# Swapping side chains on a minibinder for a Ruminococcus transcriptional regulator

The target is a transcriptional regulator from Ruminococcus, or possibly one domain of it.

Target sequence: MLKVEMKEINSIIGTVNGIYREAARKLGVSDSELNILYMIYDQGEGCRQSTICRMTNLPRTTVNSSLRRLEKAGMIYLKQGEGRNTLIYLTPRGSEHMKSTAERLVAAENAFYTRWTAEEREQFTALYRRFAQDLAAEVEKI

Starting minibinder: SLLSFLKFLLWLIYFVFQIIYHAFRSAIREARERGDTERARRLKEGLREVEDVFDRMEDEVERRIAEAEQ

Here is the predicted structure of the unmutated complex.
Amino acid sequence: MLKVEMKEINSIIGTVNGIYREAARKLGVSDSELNILYMIYDQGEGCRQSTICRMTNLPRTTVNSSLRRLEKAGMIYLKQGEGRNTLIYLTPRGSEHMKSTAERLVAAENAFYTRWTAEEREQFTALYRRFAQDLAAEVEKI
Amino acid sequence: SLLSFLKFLLWLIYFVFQIIYHAFRSAIREARERGDTERARRLKEGLREVEDVFDRMEDEVERRIAEAEQ
Repeated sequence: MLKVEMKEINSIIGTVNGIYREAARKLGVSDSELNILYMIYDQGEGCRQSTICRMTNLPRTTVNSSLRRLEKAGMIYLKQGEGRNTLIYLTPRGSEHMKSTAERLVAAENAFYTRWTAEEREQFTALYRRFAQDLAAEVEKI
Repeated sequence: SLLSFLKFLLWLIYFVFQIIYHAFRSAIREARERGDTERARRLKEGLREVEDVFDRMEDEVERRIAEAEQ
């Protein structure tokens, strides 16, 4: 008896991931940089590195590398907060970079997502969250 | 294995944080739209406190992961 329910969804996930990779390419940034810029855009000034890691599920080393590149390019500056927290701030050049990258991605997402009903958005989020939870639980058993 | 469990626990910590984070961000946006700046401020402080708690939990789990890999 063939389990057919997951193969179509996996194809769709692959397609979506490819579209986001193309978006990053068009915007002139890596996938990890775009994710980080997206989080800074959403959270604003003084964003914690630890929050970026938790929200993106990117390895700490990957986040560190991307932040270092952005710092070297003059896009951000870092401050040490209490404990070992690293806090992230945009330079004026970084704010312009944000407008040409993460802001454009958010605008593209909103161009269609706001046309969905509130119920559709809620259902989509709830099912995708459950998918992540159930998949993680079964993968742990491997 | 202990290592596998600790890594799953870290994922779970991240997953729960994401839910709480989005709930806070949604409430903050709503308060700002109503012009309730005092409520928005209190919610941002609450989110900061949540971040502090999760930073401490993450640090402890990561410490145990490092020990298990020894």

All structures and binding effects here are computed, and none has been tested experimentally.

## Round 1: E51D and E62K

On the binder's second helix, E51 forms a salt bridge with target R48 and hydrogen-bonds to target T51, while E62 pairs with target R60. Is any binding penalty predicted from E51D with E62K?

Yes, a penalty, so the starting design remains the running best. D51 still touches target R48 and T51 but moves its salt bridge to R54, and K62 has no steady partner. A lysine near an arginine may be unwelcome, though either swap could be responsible.

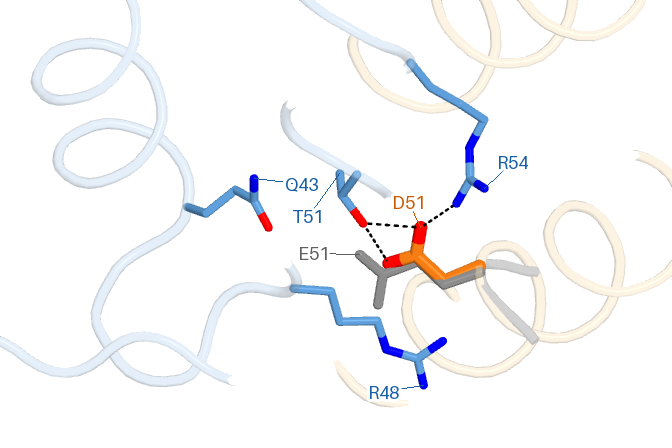
E51D, with the old side chain in gray, the new one in orange, and target Q43, R48, T51 and R54 in blue. Throughout, dashed lines are the polar contacts of just the one model drawn; only those that persist from model to model count as bonds in the text.

## Round 2: F8Y

F8, on the binder's first helix, rests against target A136 and E140. F8Y adds a hydroxyl to its ring. Does predicted binding go up, go down or stay flat?

It stays about flat, and the swap is set aside. Y8 keeps those neighbors and also reaches target A137, an addition that apparently counts for little here.

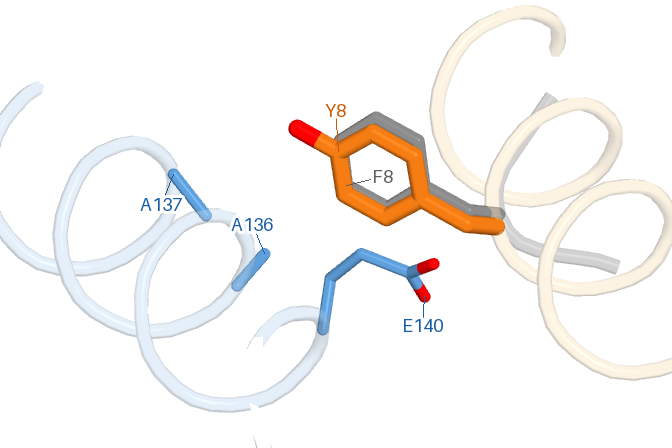
F8Y beside target A136, A137 and E140.

## Round 3: E58D

Binder E58, on the second helix, forms salt bridges with target R54 and R60. E58D keeps the charge on a shorter side chain. Can this variant out-bind the running best in the model?

Yes, it can, and E58D is carried forward. D58 pairs only with target R54, and binder S4 loses its hydrogen bond to target E140. The contacts do not explain the gain, though a less flexible acid may cost less to hold in place.

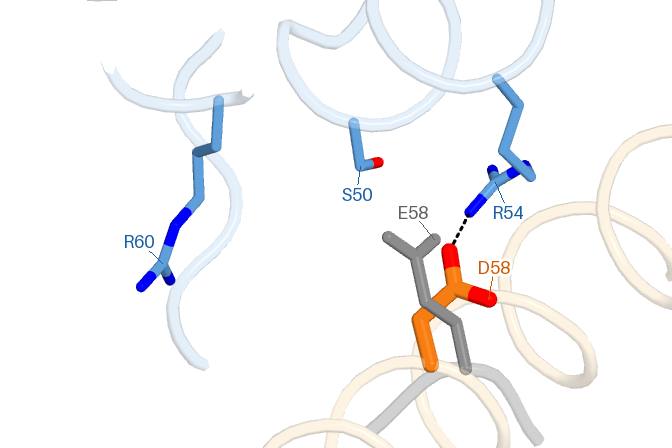
E58D with target S50, R54 and R60.

## Round 4: F17L and D52Y

F17 on the binder's first helix lies against target T51, R54 and M55, and D52 on the second pairs with target R48. Do F17L and D52Y sacrifice predicted binding strength?

Yes, a great deal, and both are dropped. The model cannot place this variant reliably, so there are no new contacts to read. Losing a broad aromatic face could hurt, as could losing an acid beside an arginine.

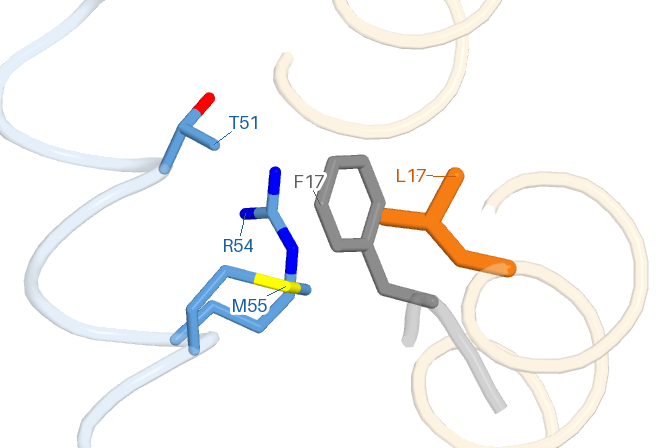
F17L near target T51, R54 and M55.

## Round 5: F15W and E51D

F15W enlarges a first-helix ring that touches target R129 and Q133, while E51D again shortens the acid facing target R48 and T51. Is modeled binding increased, decreased or unchanged?

Sharply decreased, with no dependable bound structure, and neither swap stays. Tryptophan may be too bulky for this spot, but E51D has not been tried alone, so the blame cannot be divided.

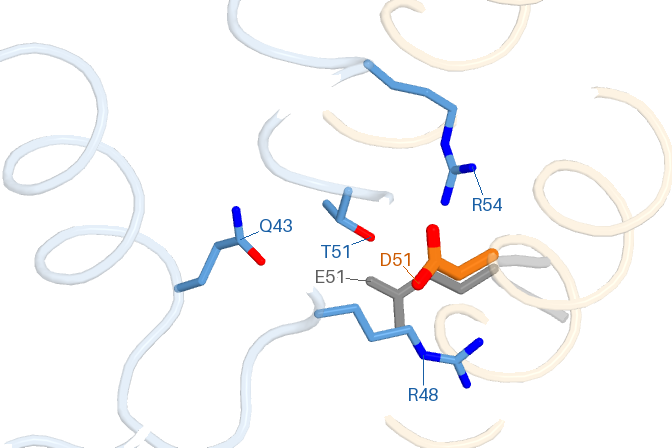
E51D laid onto the earlier design's pose, with target Q43, R48, T51 and R54.

## Round 6: F17Y and E51Q

Consider F17Y, which adds a hydroxyl to the ring against target T51, R54 and M55, together with E51Q, which neutralizes a partner of target R48. Does the pair raise, lower or preserve predicted binding?

It lowers it greatly and is discarded. The binder's position becomes uncertain. Burying a hydroxyl may be costly, and an amide cannot form a salt bridge, so both swaps are suspects.

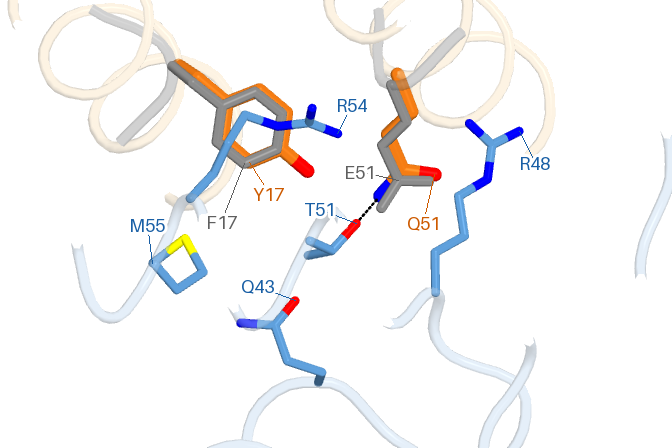
F17Y and E51Q among target Q43, R48, T51, R54 and M55.

## Round 7: Q18R

Binder Q18, on the first helix, hydrogen-bonds to the backbone of target R54 and leans on target M55. Is there any expected binding penalty from Q18R?

Yes, there is, so glutamine stays. R18 makes the same contacts, but binder D52 now sits close to target E82, another acid. That repulsion, or the added positive charge near target R54, may account for the loss.

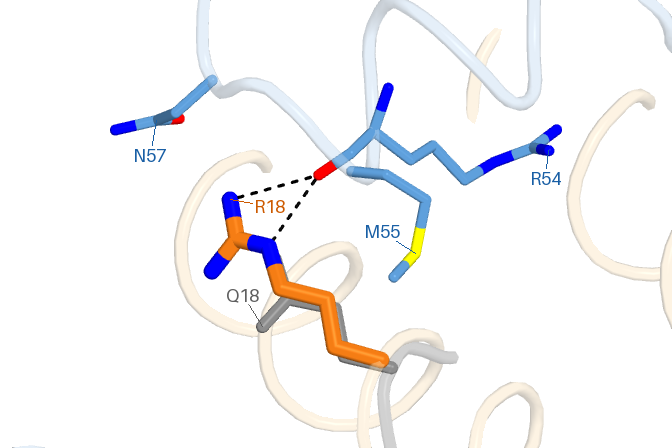
Q18R beside target R54, M55 and N57.

## Round 8: I19V

Next along the binder, I19 rests on target R129. I19V trims it by one carbon. Up, down or flat: where does computed binding go?

Roughly flat, and the running best keeps isoleucine. V19 only grazes target R129, which suggests that close packing at this position contributes little.

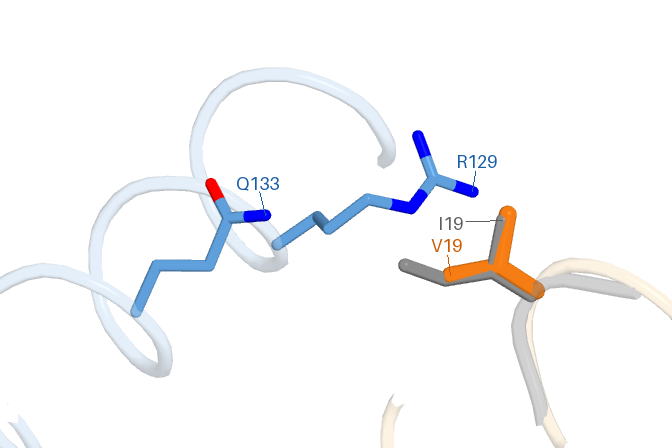
I19V with target R129 and Q133.

## Round 9: E51S

E51S puts a small, neutral side chain in place of the binder acid that engages target R48 and T51. Is this variant predicted to out-bind the running best?

No, it falls short and is left behind. S51 still touches target R48, but the salt bridge and the hydrogen bond to target T51 are gone, and binder D52 again approaches target E82. Glutamate's reach and charge both seem useful.

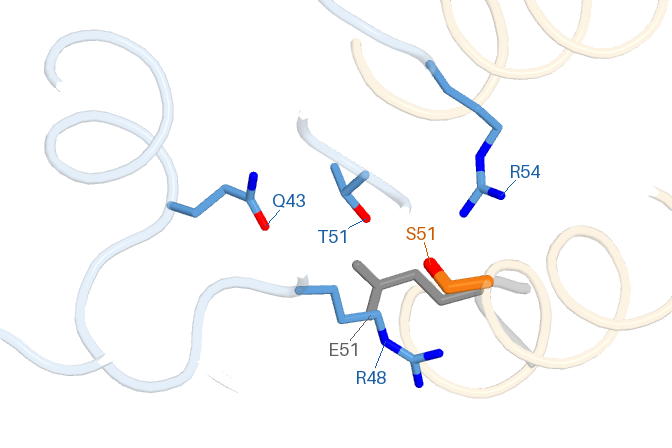
E51S near target Q43, R48, T51 and R54.

## Round 10: F15T and D52Y

Binder F15 covers target R129 and Q133, and binder D52 pairs with target R48. Does combining F15T with D52Y give up modeled binding strength?

Yes, a large amount, so neither is kept. T15 merely brushes target Q133, and Y52 has only glancing contact with target R48 and E82. The binder's own R48 also loses a backbone hydrogen bond to target R48. Loosening both helices at once probably explains the size of the drop.

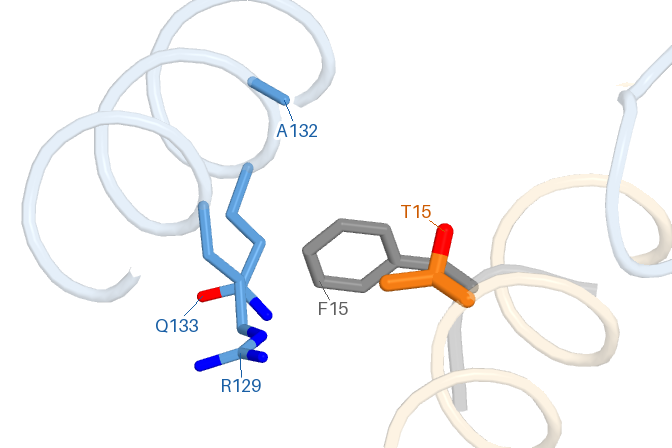
F15T beside target R129, A132 and Q133.

## Round 11: R25H and D55G

Binder R25, on the first helix, hydrogen-bonds to the backbone of target D42. Binder D55, on the second, bridges target R48 and R54 and hydrogen-bonds to target S50. With R25H and D55G, is predicted binding increased, decreased or unchanged?

Heavily decreased, and the running best stands. No trustworthy pose emerges. Histidine may lack arginine's reach, while glycine removes a well-connected acid and tends to destabilize helices.

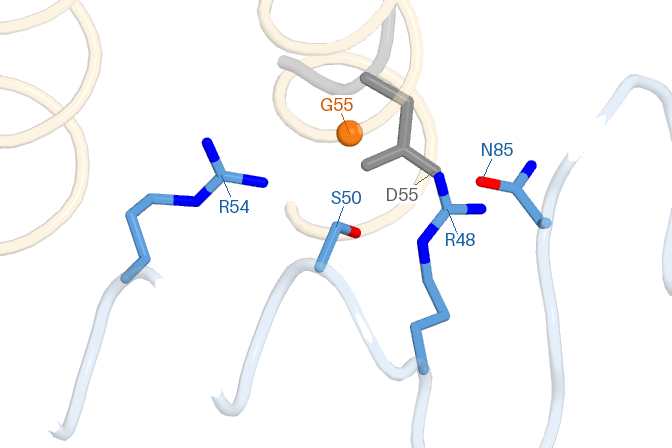
D55G with target R48, S50, R54 and N85.

## Round 12: E51H

Consider E51H, which sets an imidazole ring where the binder's glutamate meets target R48 and T51. Does it raise, lower or preserve expected binding?

It lowers it severely, so E51 remains. The model finds no convincing placement. Like serine, histidine lacks the negative charge, and its bulkier ring may also fit poorly, which could explain the larger loss.

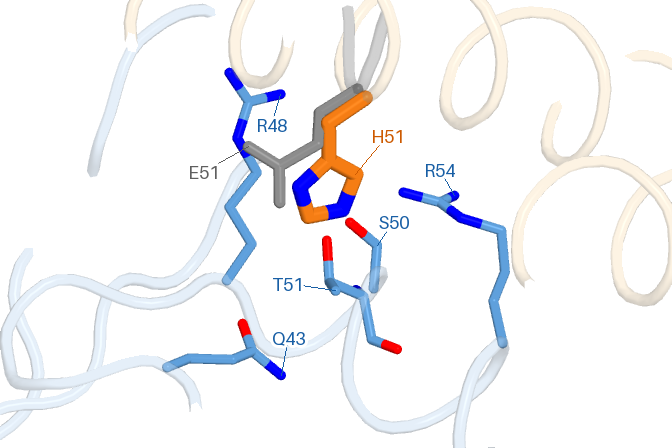
E51H laid onto the earlier design's pose, near target R48, S50, T51 and R54.

## Round 13: F54Y

Binder F54, on the second helix, sits against target R54. Does the extra hydroxyl of F54Y carry any predicted binding penalty?

Yes, a large one, and the swap is rejected. The bound arrangement is too uncertain to show why. Perhaps this ring occupies a greasy space, partly within the binder, that tolerates polar groups badly.

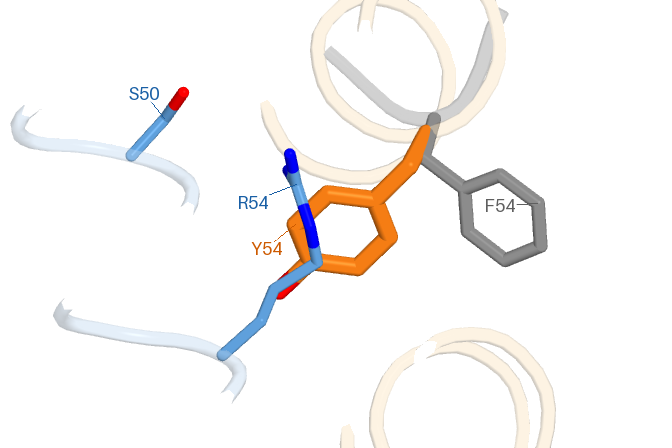
F54Y laid onto the earlier design's pose, with target S50 and R54.

## Round 14: F8Y and E62Q

In the running best, F8 touches only target E140, and E62 forms a salt bridge with target R60. Do F8Y and E62Q send modeled binding up, send it down or leave it flat?

Up, and both join E58D in the running best. Y8 spreads across target A136, A137 and E140, while Q62 rests against target R60. Binder D58 picks up a salt bridge to that arginine, binder S4 regains its hydrogen bond to target E140, and binder W11 reaches target Q133, although binder F54 eases away from target R54.

F8Y alone made little difference earlier, which hints at E62Q or the combination. That round predates E58D, however, so the credit remains open.

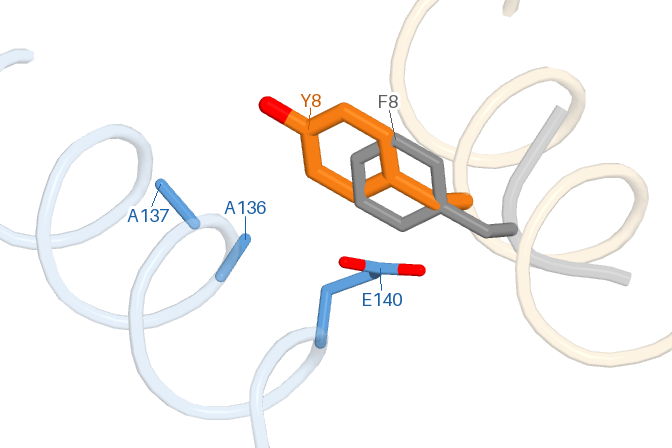
F8Y alongside target A136, A137 and E140.

## Round 15: I20L

Binder I20, on the first helix, has no lasting contact with the target. I20L moves the branch point of its side chain. Can the variant beat the running best on predicted binding?

No, it roughly ties and is not adopted. L20 has no steady target partner either, so the interface probably sees little change.

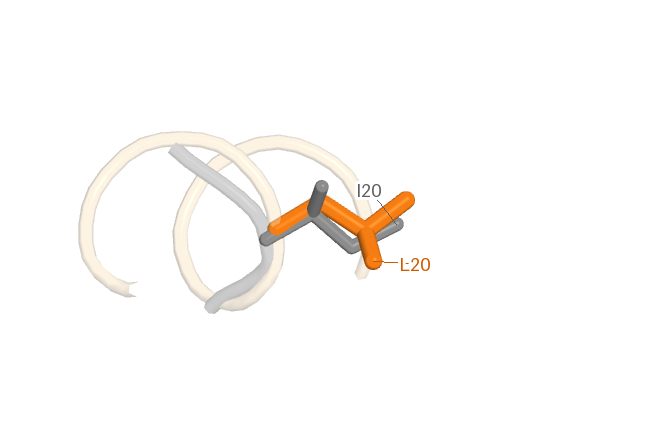
I20L, with no target residue close enough to draw.

## Round 16: Q18N

Q18N shortens the binder amide that reaches the backbone of target R54 and touches target M55. Does it sacrifice computed binding strength?

Yes, it does, and Q18 is retained. N18 still contacts target M55 but loses the hydrogen bond, probably for lack of length. Since arginine keeps that bond and also fares worse, the position seems to favor a neutral side chain with glutamine's reach.

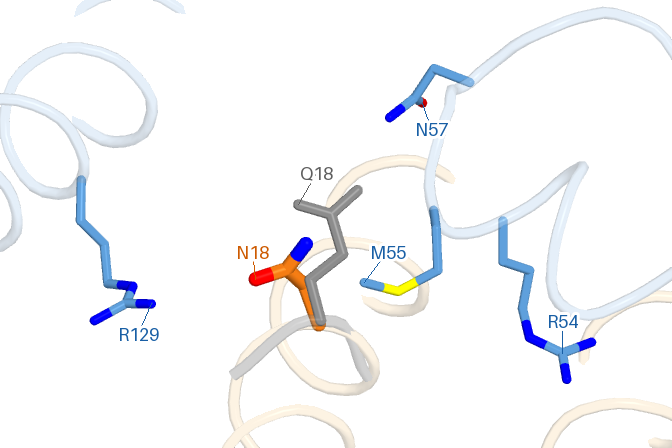
Q18N near target R54, M55, N57 and R129.

## Round 17: L47F

Binder L47, on the second helix, makes no steady contact with the target. L47F replaces it with a larger, aromatic residue. Is predicted binding increased, decreased or unchanged?

Increased, and L47F enters the running best. F47 has no steady target contact either, but binder Y21 now packs against target M39 and D42 and recovers the hydrogen bond to D42 seen in the starting design. The ring may adjust the packing between the binder's helices and so seat Y21 better.

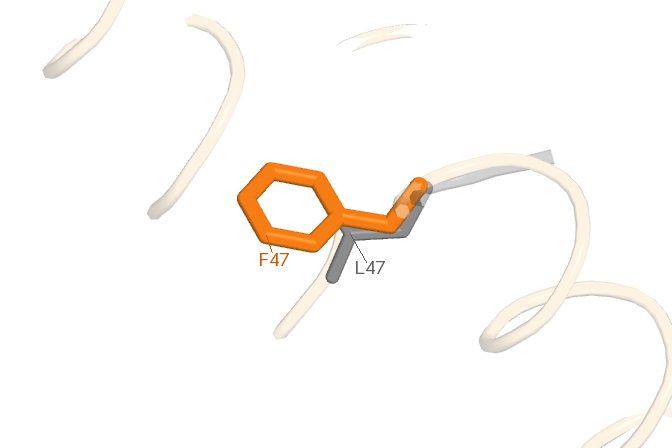
L47F, with no target residue near enough to show.

## Round 18: F54D

Binder F54 now only skims target R54. Consider F54D, which offers that arginine an acid. Does it raise, lower or preserve modeled binding?

It lowers it by a wide margin, so phenylalanine stays. D54 both packs against target R54 and forms a salt bridge with it, so the contacts do not explain the loss. As with tyrosine, a polar group here may disturb hydrophobic packing that supports the binder.

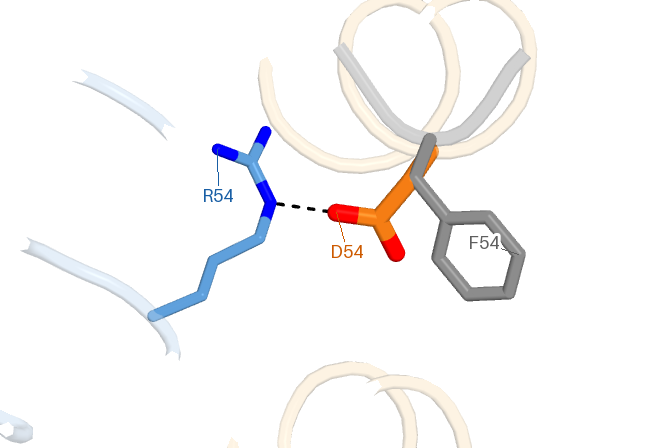
Binder F54D beside target R54.

## Round 19: Y21E and F54R

Binder Y21 nestles among target M39, D42, Q43 and M55 and hydrogen-bonds to D42, while binder F54 lightly touches target R54. Is any binding penalty expected from Y21E with F54R?

Yes, a steep one, and neither is carried forward. The model gives no reliable complex. Y21E trades a well-packed ring for an acid near target D42, and F54R puts a positive charge near target R54 at a position that already seems to dislike polarity. Either could be enough.

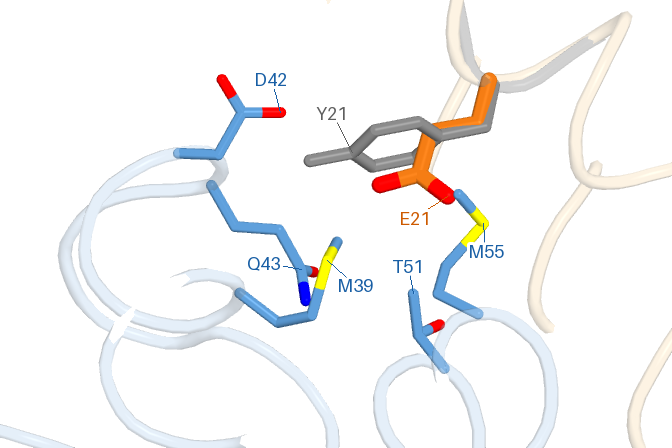
Y21E laid onto the earlier design's pose, among target M39, D42, Q43, T51 and M55.

## What this target wants from a binder

The best design overall carries F8Y, L47F, E58D and E62Q. It is predicted to bind far better than the start, and its interface is modeled with confidence.

Final sequence: SLLSFLKYLLWLIYFVFQIIYHAFRSAIREARERGDTERARRLKEGFREVEDVFDRMDDEVQRRIAEAEQ

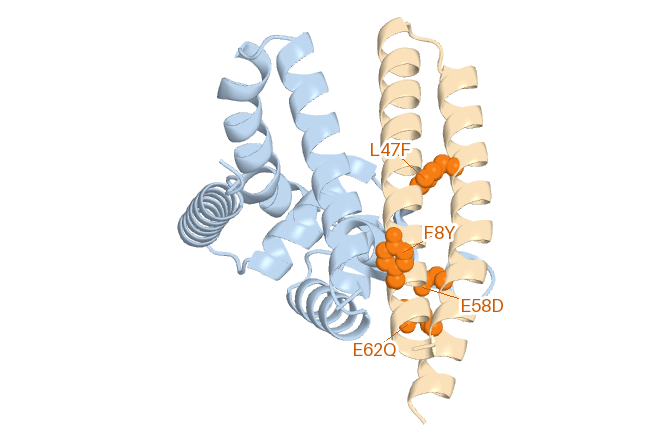
The final complex, with the target in pale blue, the binder in pale orange and the side chains that differ from the start as orange spheres.

On the binder's first helix, the predictions favor an aromatic face. Y8, W11 and F15 cover the target helix from R129 to E140, while Y14, F17 and Y21 meet the target patch around M39, D42, T51, R54 and M55. Support for individual rings rests mostly on contacts and paired swaps. Glutamine is the best residue tried at binder position 18, where it reaches the target backbone, and positions 19 and 20 tolerate modest aliphatic changes.

On the second helix, the predictions favor acids facing the target's arginines: binder E51, D52 and D55 around target R48, binder D55 and D58 at target R54, and binder D58 and D59 at target R60, with D59 also reaching target R84. Length appears to matter, with glutamate preferred at 51 and aspartate at 58, while neutral glutamine serves at 62. Phenylalanine is favored at binder positions 47 and 54 despite little direct contact, possibly as structural support.

The models argue against removing the acid at binder position 51, adding positive charge near the target's arginines, or putting a polar side chain at binder position 54, even one that gains a salt bridge.